The starting design is an antibody Fv that sits across the strands and adjoining loops of its target, a DUF3006 domain-containing protein from the Bacteroidota/Chlorobiota group.

Target: MRLTDMEIGETYVATRSFHDDNGTLVLVGDHFTLEKIAPSGGTFAMAFEEETLYLDEERQSEIVEHVDRFLRLA

Starting design: VH: EVQLVQSGAEVKKPGSSVKVSCKASGYTFKYDVVSWVRQAPGQGLEWMGEILTILGTAYYAQKFQGRVTITADESTSTAYMELSSLRSEDTAVYYCARLRGNLHKFGYWGQGTLVTVSS VL: NFMLTQPHSVSESPGKTVTISCTRSSGSIISLYVQWYQQRPGSAPTTVIYRDSNRASGVPDRFSGSIDSSSNSASLTISGLKTEDEADYYCQSYDFSAEEWVFGGGTKLTVL

The predicted pose of the binder on its target:
Amino acid sequence: MRLTDMEIGETYVATRSFHDDNGTLVLVGDHFTLEKIAPSGGTFAMAFEEETLYLDEERQSEIVEHVDRFLRLA
Amino acid sequence: EVQLVQSGAEVKKPGSSVKVSCKASGYTFKYDVVSWVRQAPGQGLEWMGEILTILGTAYYAQKFQGRVTITADESTSTAYMELSSLRSEDTAVYYCARLRGNLHKFGYWGQGTLVTVSS
Amino acid sequence: NFMLTQPHSVSESPGKTVTISCTRSSGSIISLYVQWYQQRPGSAPTTVIYRDSNRASGVPDRFSGSIDSSSNSASLTISGLKTEDEADYYCQSYDFSAEEWVFGGGTKLTVL
Repeated sequence: MRLTDMEIGETYVATRSFHDDNGTLVLVGDHFTLEKIAPSGGTFAMAFEEETLYLDEERQSEIVEHVDRFLRLA
Repeated sequence: EVQLVQSGAEVKKPGSSVKVSCKASGYTFKYDVVSWVRQAPGQGLEWMGEILTILGTAYYAQKFQGRVTITADESTSTAYMELSSLRSEDTAVYYCARLRGNLHKFGYWGQGTLVTVSS
Repeated sequence: NFMLTQPHSVSESPGKTVTISCTRSSGSIISLYVQWYQQRPGSAPTTVIYRDSNRASGVPDRFSGSIDSSSNSASLTISGLKTEDEADYYCQSYDFSAEEWVFGGGTKLTVL
């Protein structure tokens, strides 16, 4: 499941911990309600109600291409 | 107010199992992550595992894999930890805890449950 | 797998300042969020610091947390020590490779 397949308005929970491109730490059990996905030059700004996460297609390629390994629908 | 209230103290024989409950109130249990941490007499804190209540998925410390089972019942806002094949070295206070809240929030601890394993 | 190493005990007089260290054995402390817990005798632990430096609700501002990348350690600093601060203090963080939470060994603070 690619990052862009995530559903706007849905709540996701982290099942693995990771850092975003800006060093924000997401821990197992953190949850987020997705408001928007904004692509810009190979980086995605994932706007959640709680926080915005930045994921780069190259530096976070596993997360971008396989988001279901890290985030699950609540 | 956030509260985690645990079941009472237990005395167990070696080889038996114990199941400790942890009832949550004052917040939404659905998105909760409930950890279990034990403390042997005079010793430090030891993480045992946790459950993501929304998915019913449990994660275990390697040391306890195969002996511990962590579950949750959303309808009663209650988490459970079961430890099997008890030994005298399992004598400890067992805590349920939210070790930290979502992103920018801190967590809370239950009052603890003493489990004594003696022959 | 890494360990978090704390001094076994520290002591200081009322009104003074104490610092409790928490050193990561391998890998960088910067890649982690560090929590600090206070445990008074006979009581459950309570959160004092989360995400390195944020105080939990109701914790006095004389408690502070910090990270020192050069020593690969976190610190809990308590200024204006009071006798009620006498407790055991534990640091805690997440081990990504083991997928486990790790506690430091604990530090007994004595206020003389």

Binder residues are marked HC (heavy chain) or LC (light chain) and numbered sequentially along each chain; unmarked residues are the target's. The HC CDR2 loop lies against V13, T15, R72 and A74, while HC CDR3 reaches L27, D30 and H31. The LC covers S17, H19, L25 and L27. Every structure here is predicted, and every verdict on binding is computed from those models rather than measured. Each step alters the running best, which begins as this design.

What happens with L to F at HC position 55? The variant outperforms the start in silico and becomes the running best. Leucine rested on V13 and R72; phenylalanine keeps both and reaches T15 and A74. The broad ring probably covers this patch of small side chains and arginine's carbon stem more fully.

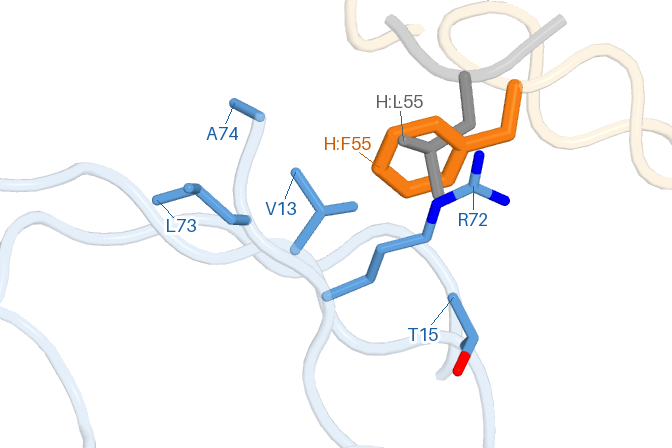
L to F at HC position 55, with the old side chain gray, the new one orange and target residues V13, T15, R72 and A74 blue. Throughout, dashed lines are the polar contacts of just the one model drawn; the text goes by what most predictions agree on, which may be fewer bonds.

What about Y to L at HC position 31, V to L at HC position 33 and G to N at HC position 101? Together they are predicted to strengthen binding, and all carry forward. HC position 31 gives up T11, V13 and H31, HC position 33 trades G29 for a light touch on V28, and HC N101 grazes G29, D30 and H31. HC R100 also loses its salt bridge to D30, so the contacts do not explain the gain.

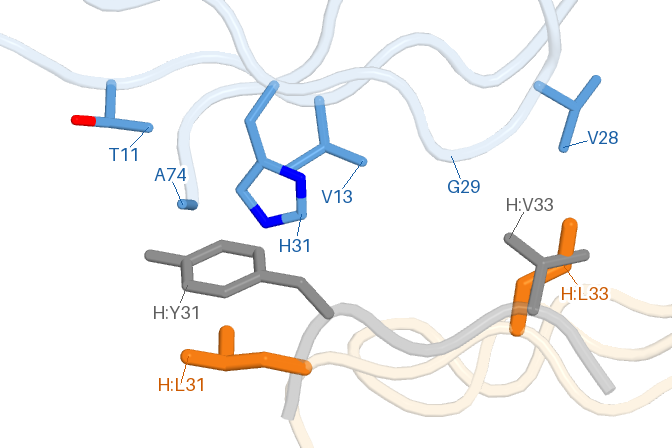
Y to L at HC position 31 and V to L at HC position 33, near T11, V13, V28, G29 and H31.

How does F to Y at HC position 55 fare with L to K at HC position 103? The pair underperforms badly in silico and is dropped. The old residues met V13, T15 and R72, and H31, respectively. Both replacements are more polar, but the variant cannot be placed reliably on the target, leaving its contacts unknown.

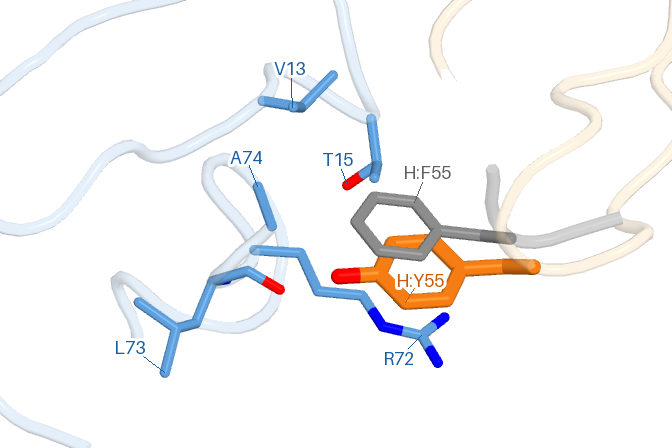
F to Y at HC position 55, laid onto the earlier pose beside V13, T15 and R72.

And F to Y at HC position 55 alone? This is predicted to weaken binding sharply, so phenylalanine stays. Tyrosine keeps V13, T15 and R72 and even adds a hydrogen bond to the L73 backbone. Perhaps taking its hydroxyl out of water costs more than that bond repays.

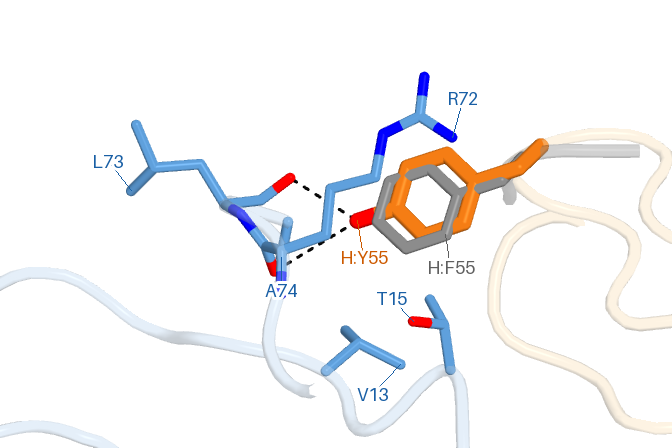
F to Y at HC position 55, with V13, T15, R72 and L73.

What follows from N to G at HC position 101, N to R at HC position 102 and G to A at HC position 107? The result underperforms in silico and is set aside. HC N102 lay against and hydrogen-bonded with D30 and H31, whereas arginine engages only H31. HC G101 and HC A107 make no lasting contact. The loop may fit less closely, although HC R100 regains its salt bridge.

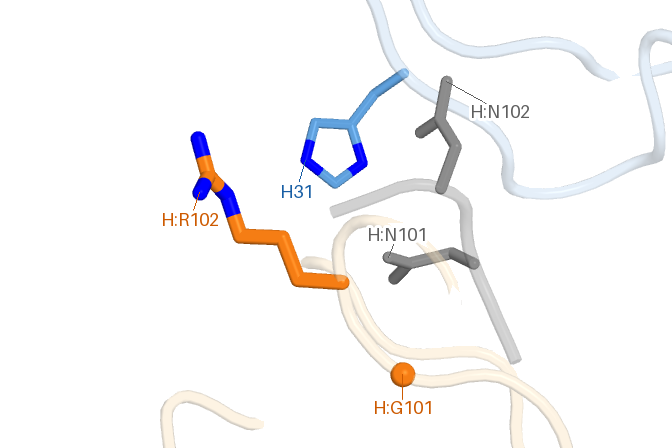
N to R at HC position 102 and N to G at HC position 101 near H31, with the old binder laid onto the new pose.

How about L to Y at HC position 31, T to I at HC position 57 and L to S at LC position 32? Binding is predicted to strengthen, making this the running best. Threonine only skimmed R72, but HC I57 settles against T15. The restored HC Y31 brushes A74, and LC position 32 stays in faint contact with L25. Added nonpolar contact at T15 is a plausible cause, though it is not tested alone.

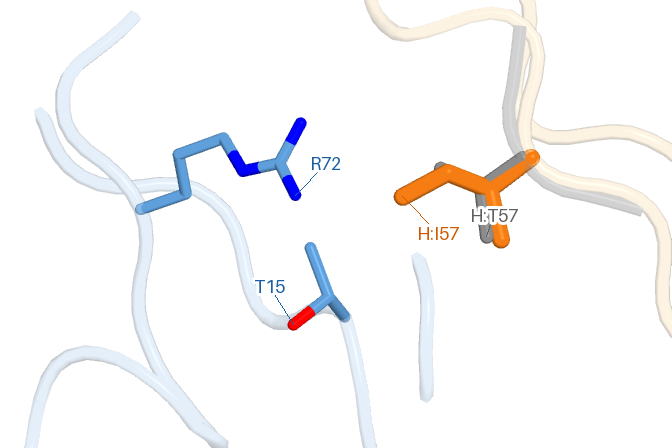
T to I at HC position 57, beside T15 and R72.

What do F to M at HC position 55 and Y to T at LC position 94 do? They are predicted to weaken binding greatly, and neither is kept. Methionine holds V13 and R72 but misses T15. Threonine loses the tyrosine's contacts with S17 and L27, and LC W101 leaves L27 too. New hydrogen bonds from LC E99 to S17 apparently cannot make up for the missing rings.

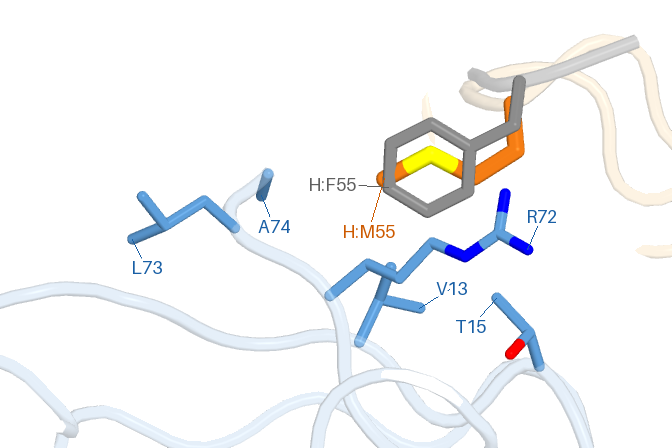
F to M at HC position 55, with V13, T15 and R72.

What if E to K at HC position 50 accompanies F to T at HC position 55? The variant heavily underperforms the running best in silico and is discarded. HC E50 was at the edge of V28, and HC F55 covered V13, T15 and R72. No dependable model of the new complex emerges; the charge reversal, the smaller side chain or both could be responsible.

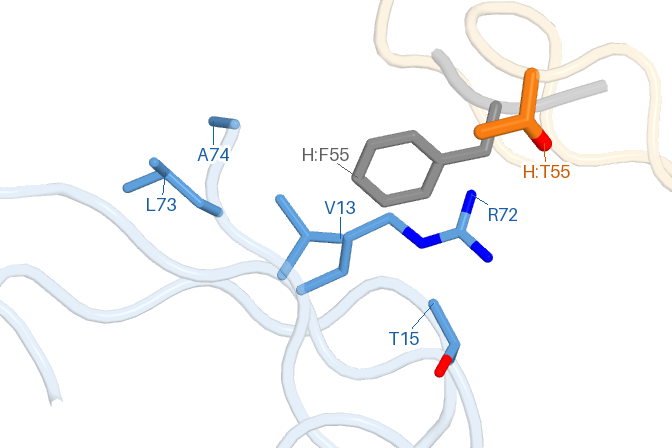
F to T at HC position 55, laid onto the earlier pose near V13, T15 and R72.

Where do L to V at HC position 33, F to L at HC position 55 and A to S at LC position 98 lead? They are predicted to weaken binding, so the running best stands. HC L55 retains only V13, HC V33 swaps V28 for a glancing contact with G29, and LC position 98 stays out of steady contact. Neighbouring HC I54 and HC I57 lose A74 and T15, suggesting that phenylalanine helps seat the whole loop.

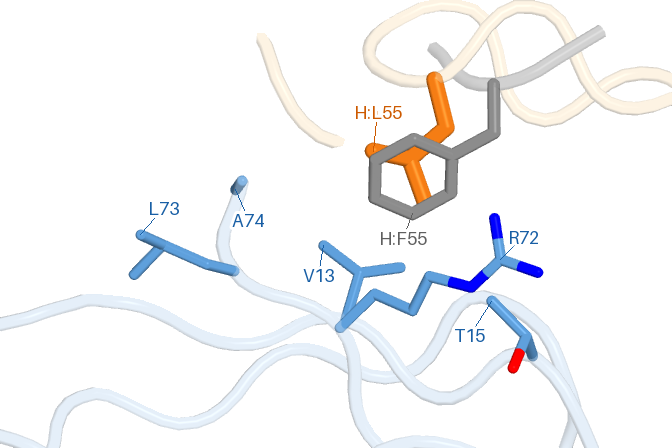
F to L at HC position 55, with V13, T15, R72 and A74.

What comes of L to Y at HC position 33 with F to D at LC position 96? This design underperforms by a wide margin in silico and is dropped. Leucine met V28, and phenylalanine spanned S17, F18, H19 and L25. With no trustworthy placement for the variant, crowding near V28 and burial of a charge are only guesses.

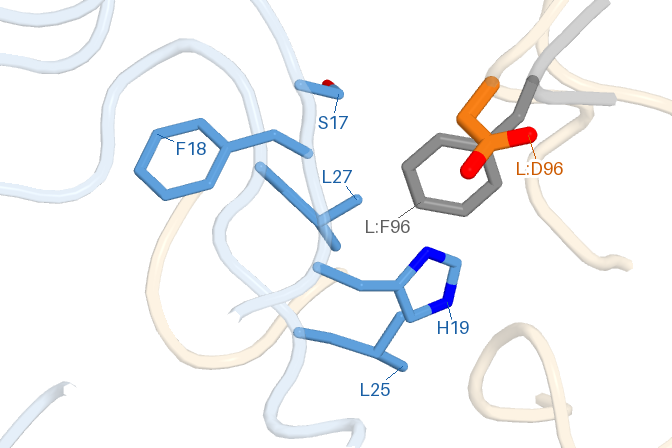
F to D at LC position 96, laid onto the earlier pose beside S17, F18, H19 and L25.

How do N to L at HC position 102, S to N at LC position 31 and E to D at LC position 99 fare? Binding is predicted to weaken, and none carries forward. HC position 102 shifts its faint contact from H31 to G29 and D30, while LC position 31 keeps its backbone hydrogen bond to H19. The clearest loss is the salt bridge from LC E99 to R16, which the shorter aspartate probably cannot span.

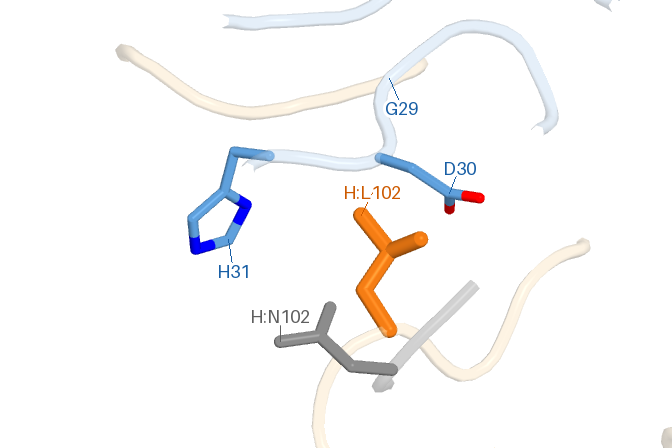
N to L at HC position 102, near G29, D30 and H31.

What about L to V at HC position 33, I to Y at HC position 54 and F to W at LC position 96? The combination strongly underperforms in silico and is not kept. HC Y54 adds V13 and R72 to its A74 contact, but HC V33 leaves V28 and LC W96 merely grazes H19. The binder shifts, and HC I57's contact and HC Y59's hydrogen bond with T15 disappear. The larger rings may not fit the earlier arrangement.

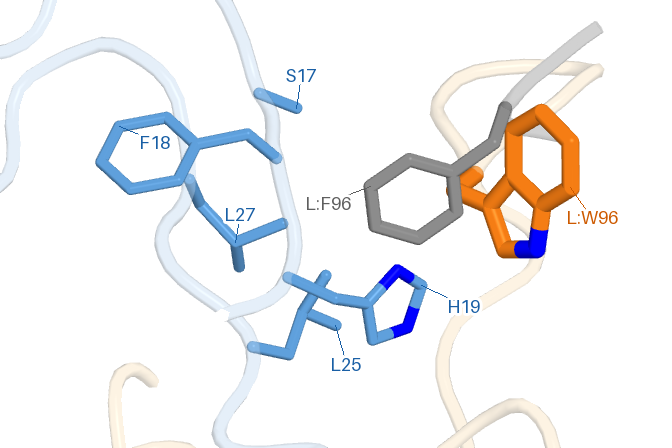
F to W at LC position 96, with S17, F18, H19 and L25.

What happens with L to Y at HC position 33, Y to R at HC position 59 and Y to F at LC position 33? They are predicted to weaken binding severely, leaving the running best unchanged. The old residues covered T15, L25, L27 and V28, with HC Y59 hydrogen-bonded to the T15 backbone. The new complex is too uncertain to show which change matters.

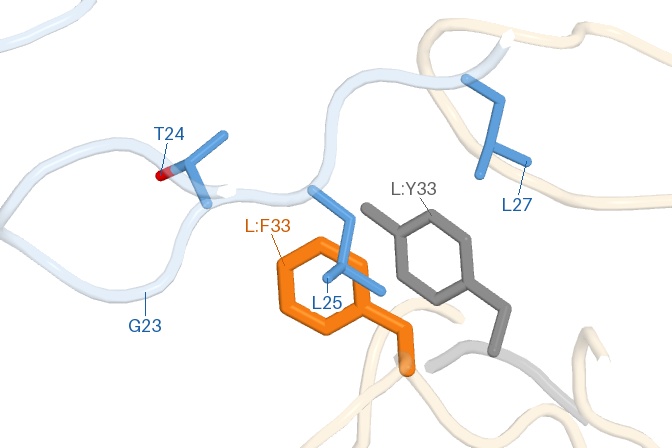
Y to F at LC position 33, near T24, L25 and L27.

And I to F at HC position 57 with Y to T at LC position 94? The pair greatly underperforms in silico and is set aside. HC F57 keeps T15 and adds R72, but LC T94 again loses S17 and L27, and LC W101 again leaves L27. The repetition points toward the missing tyrosine, though neither step isolates it.

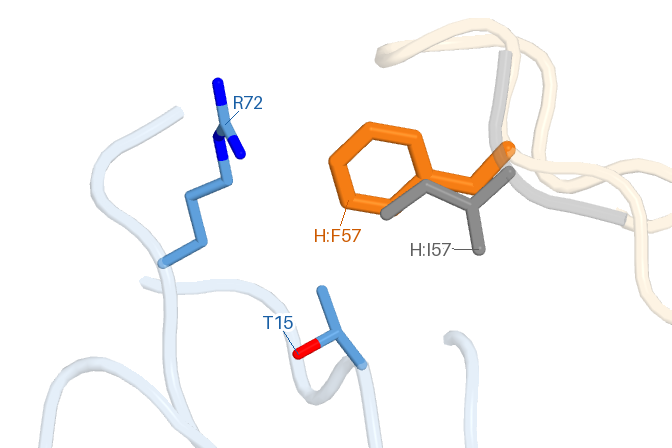
I to F at HC position 57, beside T15 and R72.

What do L to F at HC position 33 and Y to L at HC position 59 bring? Binding is predicted to weaken sharply, and both are dropped. Both old residues touched V28, and leucine lacks the hydroxyl that HC Y59 can offer the T15 backbone. As in the other steps with a ring at HC position 33, no reliable placement results, hinting at limited room there.

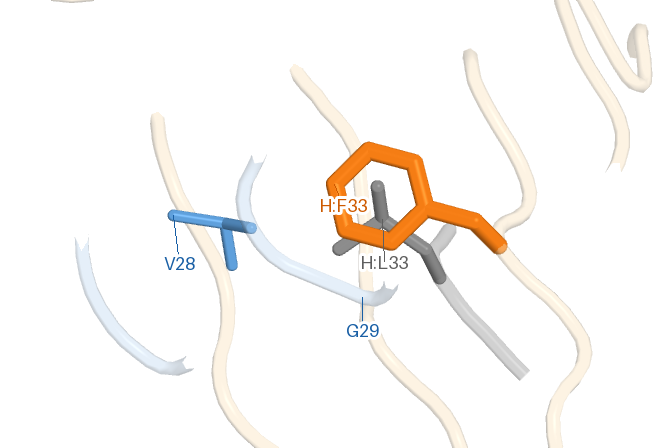
L to F at HC position 33, near V28 and G29.

What does N to G at HC position 101 do alone? It underperforms in silico, so asparagine remains. Only a marginal contact with D30 vanishes, which explains little. Glycine may leave HC CDR3 more flexible and costlier to hold in place.

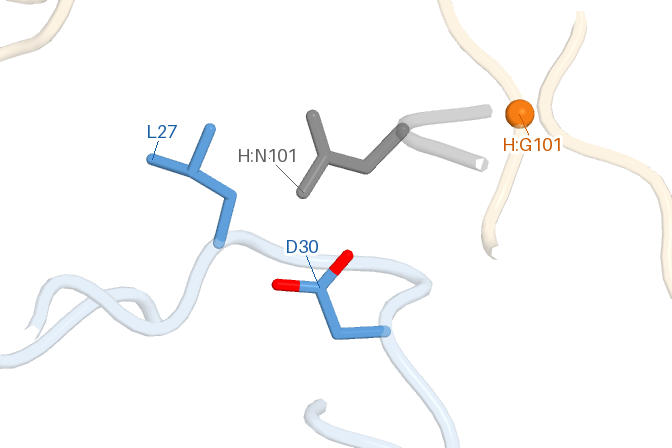
N to G at HC position 101, with L27 and D30.

How about S to M at LC position 32 and Y to P at LC position 94? These are predicted to weaken binding substantially and are discarded. Methionine sits more firmly on L25 than serine did, but proline loses S17 and L27 and may also distort the loop. Once more, extra contact elsewhere seems unable to replace LC Y94.

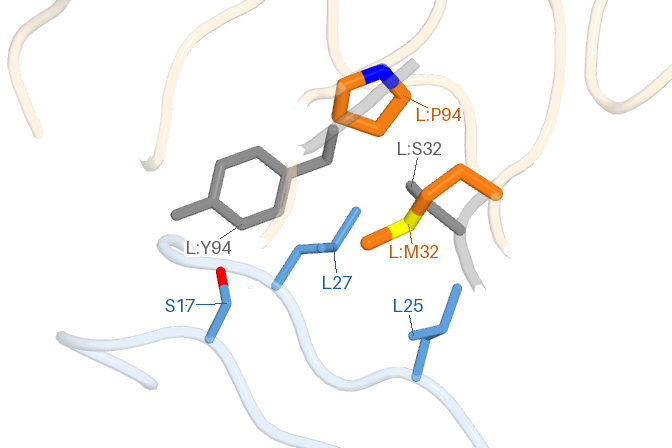
S to M at LC position 32 and Y to P at LC position 94, with S17, L25 and L27.

What follows from N to H at HC position 102 and F to L at LC position 96? The variant outperforms the running best in silico and replaces it. Histidine brushes H31 as asparagine did, while leucine keeps S17, F18 and H19 but releases L25. The contacts offer no clear reason for the gain, though a ring is evidently not required at LC position 96.

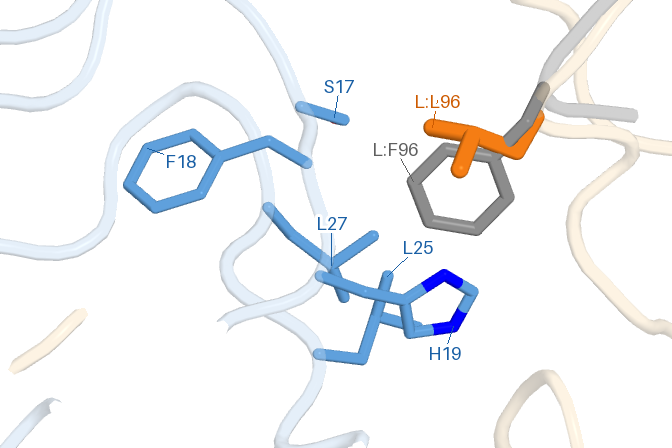
F to L at LC position 96, with S17, F18, H19 and L25.

That design is the best of the series and far outperforms the start in silico, with a confidently modelled interface. It differs from the start by carrying HC L33, HC F55, HC I57, HC N101, HC H102, LC S32 and LC L96.

Final design: VH: EVQLVQSGAEVKKPGSSVKVSCKASGYTFKYDLVSWVRQAPGQGLEWMGEILTIFGIAYYAQKFQGRVTITADESTSTAYMELSSLRSEDTAVYYCARLRNHLHKFGYWGQGTLVTVSS VL: NFMLTQPHSVSESPGKTVTISCTRSSGSIISSYVQWYQQRPGSAPTTVIYRDSNRASGVPDRFSGSIDSSSNSASLTISGLKTEDEADYYCQSYDLSAEEWVFGGGTKLTVL

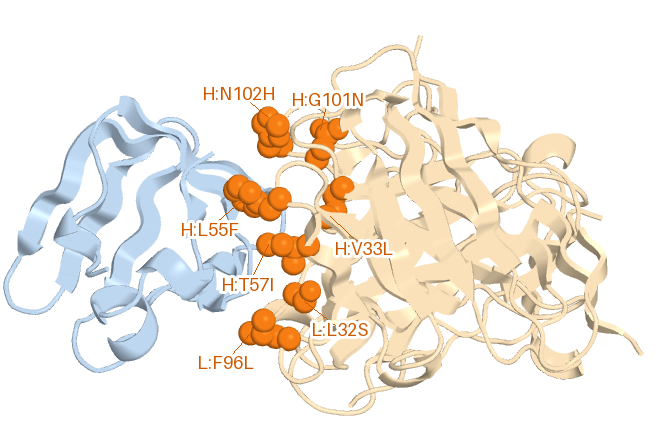
The final complex, with the target pale blue, the binder pale orange and side chains that differ from the start as orange spheres.

So what does this target want? Around V13, T15, R72 and A74, the predictions favor a nonpolar HC CDR2 centred on HC F55, supported by HC L52, HC I54 and HC I57. Phenylalanine has the most direct evidence, beating both leucine and tyrosine in single changes. Around S17, H19 and L27, they favor aromatic LC Y94 beside LC W101, with a medium-sized hydrophobic residue at LC position 96. The best model also keeps hydrogen bonds from HC Y59 and HC R100 to the T15 and V28 backbones, one from the LC S31 backbone to H19, and the salt bridge from LC E99 to R16.

The predictions argue against a hydroxyl on the HC F55 ring and against glycine at HC position 101. Less certainly, because those changes came in groups, they disfavor rings at HC position 33, aspartate or tryptophan at LC position 96, shortening LC E99, and replacing HC Y59 or LC Y94.